# Designing a nanobody against an IS66 Orf2-like protein

The target is an IS66 Orf2-like protein from Succinivibrionaceae: MSILSSTGKILLVREPVCGRFGIHKLMAMISSGSIGVKWNGIDEISVITFNRKRSICKVLHIDQYGVDCTTRILNTGLFQVLFEEDALPIHLTRNELESLLGNGSFPTRKLDNVA

The starting nanobody, numbered sequentially along its chain, is: QVQLQESGGGLVQTGGSLRLSCKASGRTSIISAMAWSRQAPGKQREFVASIGIRSGRTYYSGSVKGRFTVSRDNAKETVYLQMNDLKPEDSAVYYCAAEHKLFVDVGDDGFFYWGRGTQVTVSS

Here is the predicted structure of the unmutated complex.
């Protein structure tokens, strides 16, 4: 999807984020020292959030020139994102993320390499 | 902002045991889980075991289940991997990894922080 970083880091936020947060509040959440993620000022980064109802997805795309915030809502259904801490380790490929954003769902996650 | 330091690797004979340690330092309050992965030459990195920091829940790959045990010492910010009944197939570089409590790093097995790795070699 064109709203995702093509070469940079893509981060999915594991906690619900209020769907009314705009660019400034989302940027403050990312840049606070409390979360330990620093943007290097050059590379693209995309940060993906969902509200508690999982009805609204926001994608914050940051590059060296500026910041975009895209709001995405599905025509039907909700985003099937997991907020539970016990879903560990989380393995989410770019293809799985694109399916989640596009259709609201992704394949069953695999926790380990089952022999 | 989080540093992971592995220790305890080495050479061991088939059927032997070895205990790996991983100490986390820095902003450890942002860690939600710690894990072990391994990579043998010419192979893809594979998940070995993990432990949730708050829940204590453990997960194991099928290839090590019943032989390896992951545990944690909260007071020392240290995770251990007890490896028993070692086989030549277990020879690899073992990496400590940690998950960020707020972010999933898409496309990197979900682990946000990685150690440098420690070599384990199992001889016949």
């Amino acid at each position: 999807m064109s709203i995702l970083s093509s070469t940079g880091k893509i981060l999915l936020v594991r906690e619900p984020v209020c769907g009314r947060f705009g660019i400034h509040k989302l940027m403050a959440m990312i840049s606070s020292g409390s979360i330990g993620v620093k943007w290097n000022g050059i590379d693209e980064i995309s940060v993906i959030t969902f509200n508690r109802k999982r009805s609204i997805c926001k994608v914050l795309h940051i590059d060296q020139y500026g910041v975009d915030c895209t709001t995405r809502i599905l025509n039907t259904g909700l985003f099937q994102v997991l907020f539970e801490e016990d879903a560990l380790p989380i393995h989410l490929t770019r293809n799985e993320l694109e399916s989640l954003l596009g259709n609201g769902s992704f394949p069953t996650r695999k926790l380990d390499n089952v022999a | 902002q989080v540093q992971l330091q592995e220790s305890g690797g080495g050479l061991v004979q088939t059927g032997g045991s070895l205990r790996l340690s991983c100490k986390a330092s820095g902003r450890t309050s942002i860690i939600s889980a710690m894990a072990w992965s391994r990579q043998a030459p010419g192979k893809q990195r594979e998940f070995v075991a993990s432990i949730g920091i708050r829940s204590g829940r453990t997960y194991y790959s099928g290839s090590v289940k019943g032989r390896f045990t992951v545990s944690r010492d909260n007071a020392k910010e240290t995770v251990y991997l007890q490896m028993n009944d070692l086989k030549p197939e277990d020879s690899a570089v073992y990496y400590c990894a940690a998950e960020h409590k707020l972010f999933v790093d898409v496309g990197d097995d979900g682990f946000f922080y990685w150690g440098r790795g420690t070599q384990v070699t199992v001889s016949s």

Every structure here is computed rather than measured, as is every verdict on whether a replacement strengthens, weakens or preserves binding.

## Trial 1: Y59D and E99Y

Y59D puts an acid into the binder's CDR2 loop, while E99Y takes one out of CDR3. The starting design has no reliable pose, so the old contacts are unknown. With these replacements, the binder is predicted to grip the target about the same. Its placement remains uncertain, and the starting design stays the running best.

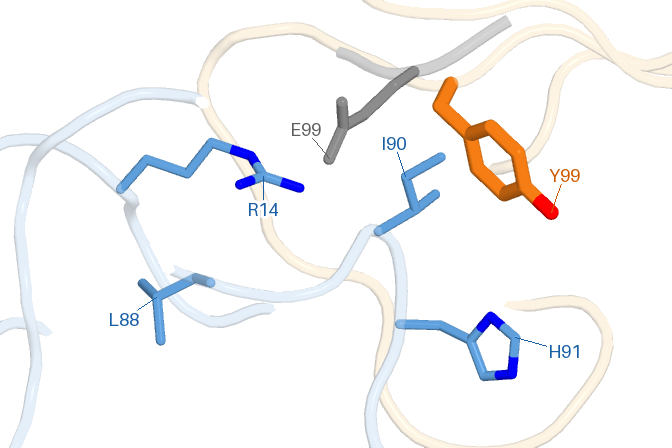
E99Y near target R14, L88, I90 and H91, with the old side chain gray, the new one orange and target residues blue. The close-ups each come from a single predicted structure, whose polar contacts are dashed; only those that persist from model to model count as bonds in the text.

## Trial 2: H100V and L102M

Two CDR3 residues with no known partners change, histidine to valine and leucine to the more flexible methionine. For the binder carrying H100V and L102M, the modelled association is disfavored relative to the running best. No trustworthy contacts explain why, and the pair is dropped.

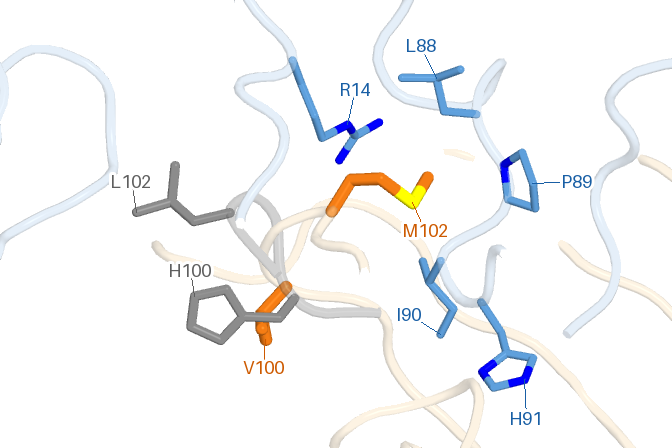
L102M and H100V near target R14, L88, P89, I90 and H91, with the old binder laid onto the new pose.

## Trial 3: D109G

This replacement removes an acidic CDR3 side chain whose contacts are unknown. The D109G change is predicted to be neutral for binding and is not kept. The glycine only grazes target I90 and H91, perhaps too lightly to matter.

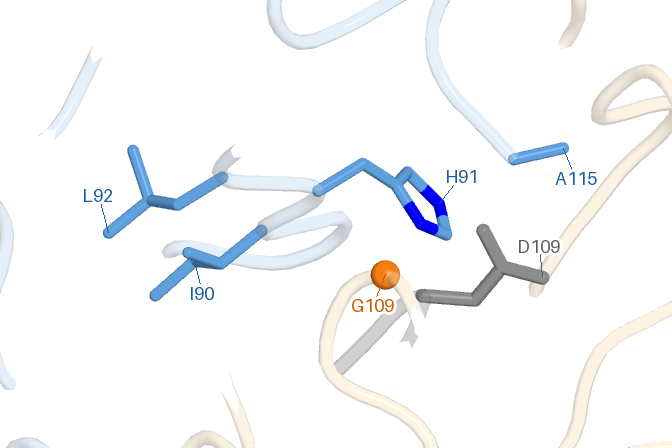
D109G near target I90, H91, L92 and A115.

## Trial 4: I30Y, S32D, R54H and F103W

All three binder loops change, at positions with no established contacts: I30Y and S32D in CDR1, R54H in CDR2 and F103W in CDR3. With this set, the binder is expected to grip the target worse. It has no dependable pose, and no single replacement can be blamed.

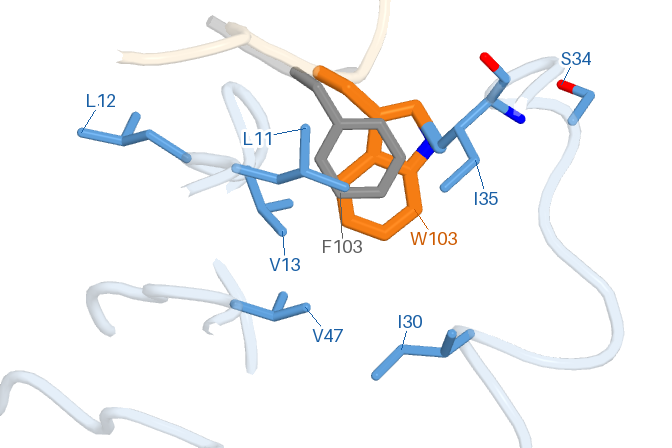
F103W near target L11, L12, V13, S34 and I35.

## Trial 5: I30H, E99D, H100W and F111M

I30H makes CDR1 more polar, while E99D, H100W and F111M reshape CDR3. What the old residues touch is unresolved. This binder's computed association is disfavored relative to the running best. Its placement is too uncertain to suggest a cause.

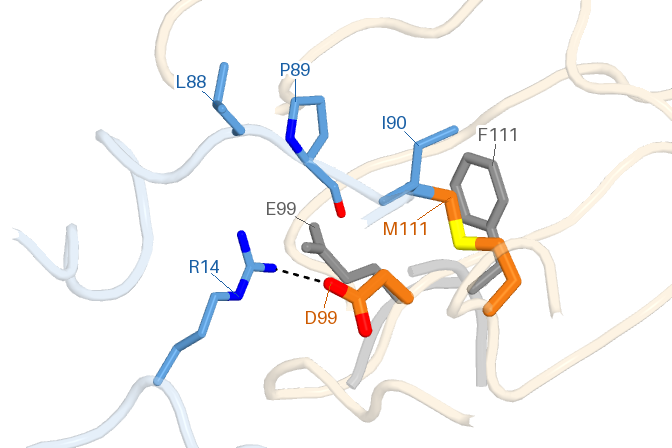
E99D and F111M near target R14, L88, P89 and I90.

## Trial 6: R54S and Y59L

CDR2 gives up a positive charge and an aromatic ring, neither with a known partner. Together, R54S and Y59L are neutral for predicted binding. The pose stays unsettled, and the running best is unchanged.

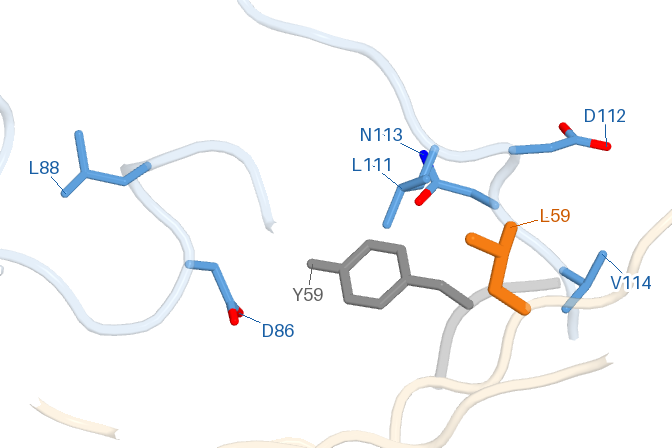
Y59L near target D86, L88, L111, D112, N113 and V114.

## Trial 7: R54K, D105Y, V106L and D109N

R54K and V106L are conservative, while D105Y and D109N remove negative charge from CDR3. The old contacts are again unknown. With these replacements, the modelled grip is about the same. No clear pose emerges, and the set is left behind.

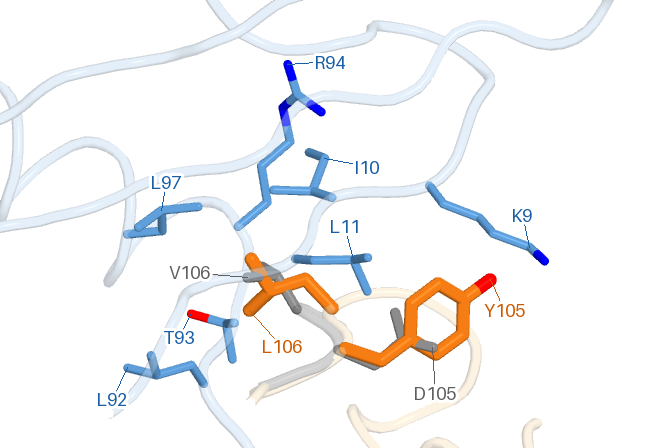
V106L and D105Y near target K9, I10, L11, L92, R94 and L97.

## Trial 8: R27V, I30V, K101D and D109W

CDR1 receives two valines, while CDR3 gets a charge reversal and a bulky tryptophan, all at positions with undetermined contacts. For this binder, the predicted association is less favorable than for the running best, which is still the starting design. There is no reliable interface to explain the loss.

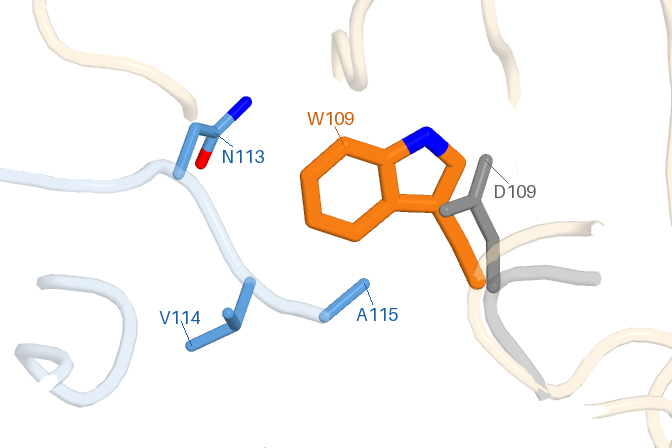
D109W near target N113, V114 and A115, with the old binder laid onto the new pose.

## Trial 9: L102H

A CDR3 leucine with no known partner becomes histidine, whose ring can both pack and form hydrogen bonds. The L102H change is predicted to help binding, and this design becomes the running best.

The binder now has a defined pose. Its H102 forms a backbone-to-backbone hydrogen bond with target R14, hydrogen-bonds to E15, and rests against E15 and I35. Leucine could make the same backbone bond, so the advantage probably comes from a polar ring that suits a spot bordered by both an acid and a hydrophobic residue.

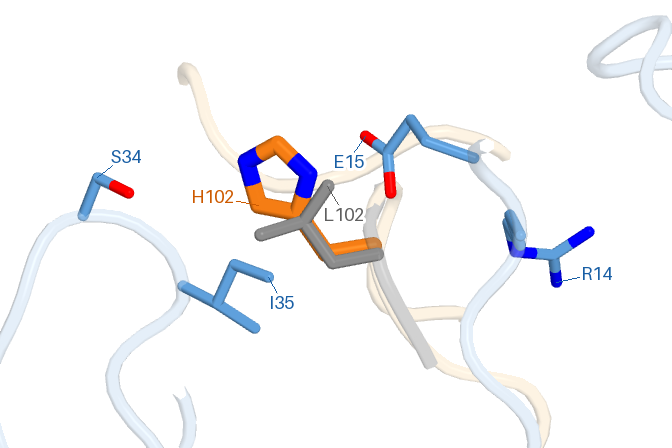
L102H near target R14, E15, S34 and I35.

## Trial 10: R54S, V104A, D108N and D109G

In CDR2, binder R54 brushes target E85. In CDR3, V104 pairs its backbone with target L12 and leans on L12 and R14, while D108 makes a backbone hydrogen bond to target H91 and D109 grazes it. With R54S, V104A, D108N and D109G, the binder is predicted to grip better, and all four are carried forward.

A104 keeps the backbone pairing, G109 takes over the bond to H91, and S54 and N108 make no lasting contact. Binder S32 gains a hydrogen bond to target R14, while V106 and G107 let go of target L92. A less acidic, more flexible loop may settle more comfortably, but the credit cannot be divided.

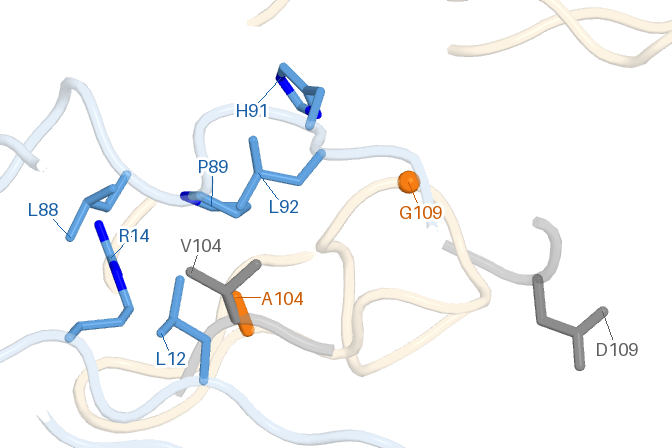
V104A and D109G near target L12, R14, L88, P89, H91 and L92.

## Trial 11: F111W

Binder F111, in CDR3, lies against target H91, and tryptophan offers a larger ring. For the binder carrying F111W, the computed association is on par with the running best, so phenylalanine stays. W111 meets the same histidine, suggesting that the extra surface adds little.

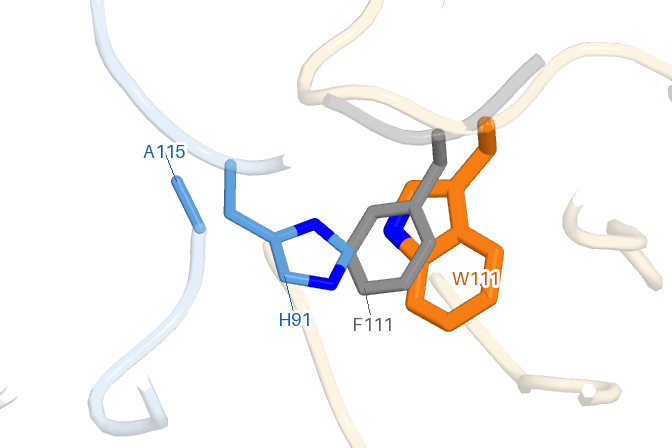
F111W near target H91 and A115.

## Trial 12: R27H

Binder R27, in CDR1, only skims target G33 and S34. The R27H change is expected to be neutral for binding and is not adopted. Histidine just reaches S34, which fits a peripheral position.

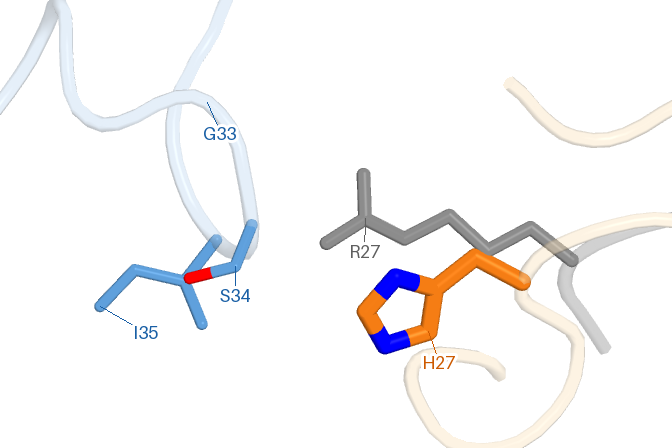
R27H near target G33, S34 and I35.

## Trial 13: Y59T and H100E

Binder Y59 rests on target N113, and binder H100 makes a backbone hydrogen bond to target R14. With Y59T and H100E, the predicted grip is far worse.

The pose shifts, leaving T59 in faint contact with target L111 and E100 with R14, while binder F103 loses its packing against target L11. An acid near arginine might look attractive, but no salt bridge forms. The lost contacts plausibly explain the drop, though either replacement could be responsible.

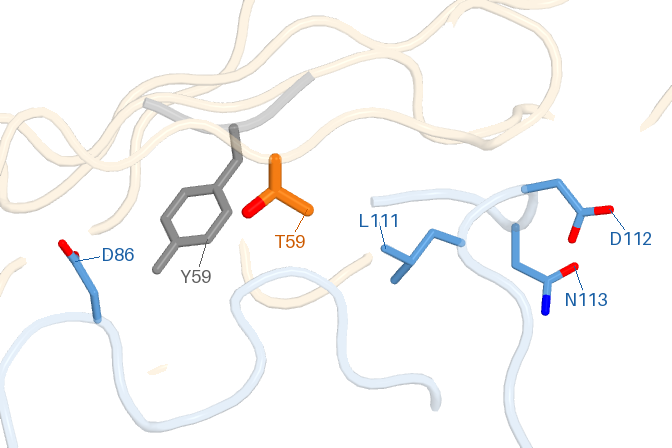
Y59T near target D86, L111, D112 and N113.

## Trial 14: E99S, H102L, A104G and F112A

All four positions lie in CDR3. E99 forms a salt bridge with target R14 and packs against P89, H102 engages target R14, E15 and I35, A104 pairs with target L12, and F112 grazes target L11 and V37. For the binder carrying these replacements, the modelled association is strongly disfavored relative to the running best.

The defined pose disappears. Undoing L102H is a likely contributor, given trial 9, but removing the salt bridge and loosening the backbone with glycine may also matter.

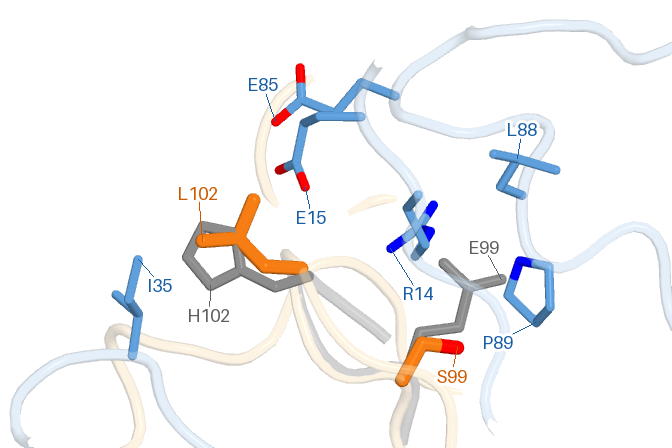
H102L and E99S near target R14, E15, I35 and P89, with the variant laid onto the earlier design's pose.

## Trial 15: D105L, G109I, G110N and F111I

In CDR3, D105 forms a salt bridge with target K9 and lies against L11. Binder G109 and F111 both meet target H91, while G110 has no steady partner. The combined change hurts predicted binding severely.

The binder can no longer be placed reliably. Losing the charge pair could contribute, as could replacing glycines that may help the loop turn.

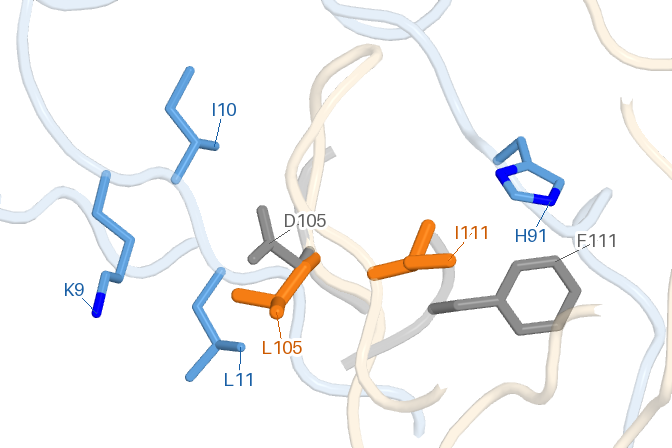
D105L and F111I near target K9, I10, L11 and H91.

## Trial 16: F103I and G107D

In CDR3, F103 covers the target's hydrophobic L11, V13 and V37, while G107 lightly touches target I10. With F103I and G107D, the binder is predicted to grip better and becomes the running best.

I103 retains only the L11 contact, D107 forms a salt bridge with target R94, and binder H102 gains packing against target S34. The new charge pair is an appealing explanation, but neither replacement is tested alone.

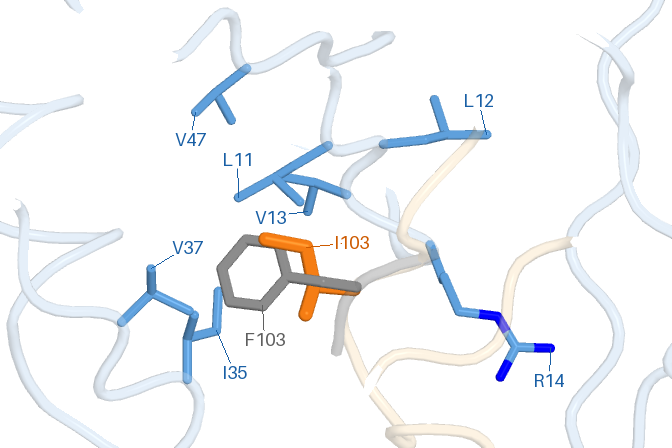
F103I near target L11, L12, V13, I35 and V37.

## Trial 17: N108D

Binder N108 just brushes target K9, and this replacement restores the starting aspartate. For the binder carrying N108D, the computed association is strongly disfavored relative to the running best.

D108 has no steady target partner, so the contacts do not explain a loss this large. One possibility is that another acid beside binder D105 and D107 disturbs the loop through repulsion.

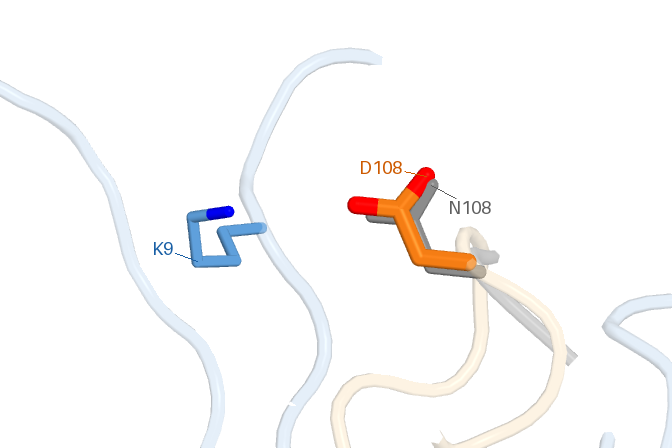
N108D near target K9.

## Trial 18: S32M and D107V

Binder S32 hydrogen-bonds to target R14, and binder D107 pairs with target R94. Making both hydrophobic with S32M and D107V is predicted to hurt binding, and the pair is dropped.

M32 now lies against target R14 and D86, and V107 against target I10. This packing apparently fails to repay the lost polar bonds, though the two effects cannot be separated.

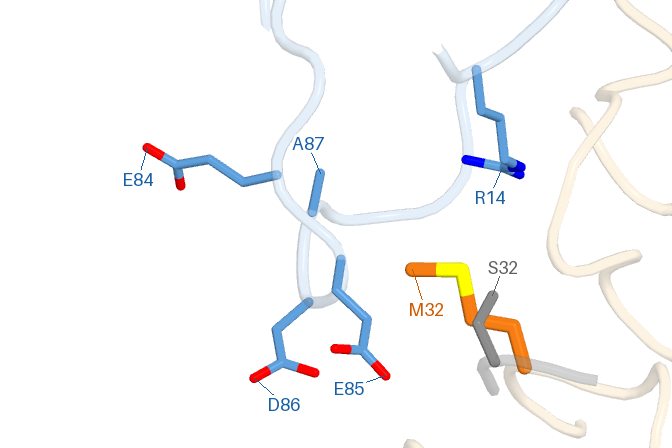
S32M near target R14, E84, E85, D86 and A87.

## What this target wants from a binder

The overall best design comes from trial 16: QVQLQESGGGLVQTGGSLRLSCKASGRTSIISAMAWSRQAPGKQREFVASIGISSGRTYYSGSVKGRFTVSRDNAKETVYLQMNDLKPEDSAVYYCAAEHKHIADVDNGGFFYWGRGTQVTVSS

It carries R54S, L102H, F103I, V104A, G107D, D108N and D109G. It is predicted to bind far better than the start, with moderate confidence in the modelled interface.

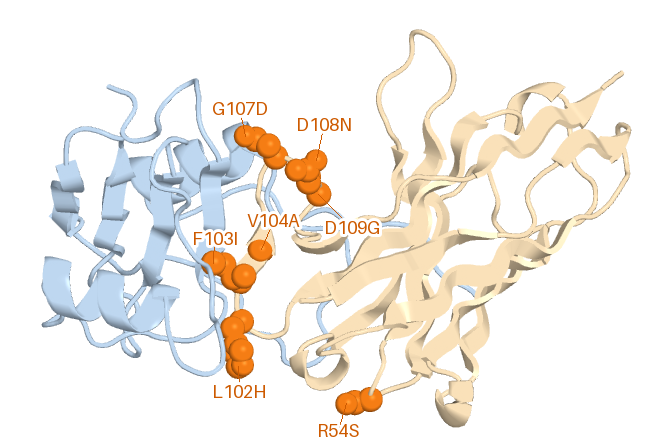
The final complex, with the target pale blue, the binder pale orange and the side chains that differ from the start as orange spheres.

The predictions favor a CDR3 that runs along the target's K9–V13 strand, with the backbones of binder H102, A104 and V106 bonding to those of target R14, L12 and I10. Histidine at 102, beside target E15 and I35, is the only replacement predicted to help on its own. Alanine suffices at 104, while hydrophobic side chains cover the strand: binder I103 and F112 on target L11, and V106 on target I10 and L97.

Around this core, the favored design places acids at binder 99, 105 and 107, opposite target R14, K9 and R94. Binder S32 and H100 add hydrogen bonds to R14, and the aromatic Y59 rests on target N113. Support for these positions comes from modelled contacts and grouped replacements, so their individual worth is less certain.

In this loop, the predictions favor neutral asparagine over aspartate at 108. They also argue against combinations that trade the salt bridges for hydrophobic side chains or disturb Y59 and H100 together. Negative charge appears most useful where a positive target residue is placed to meet it.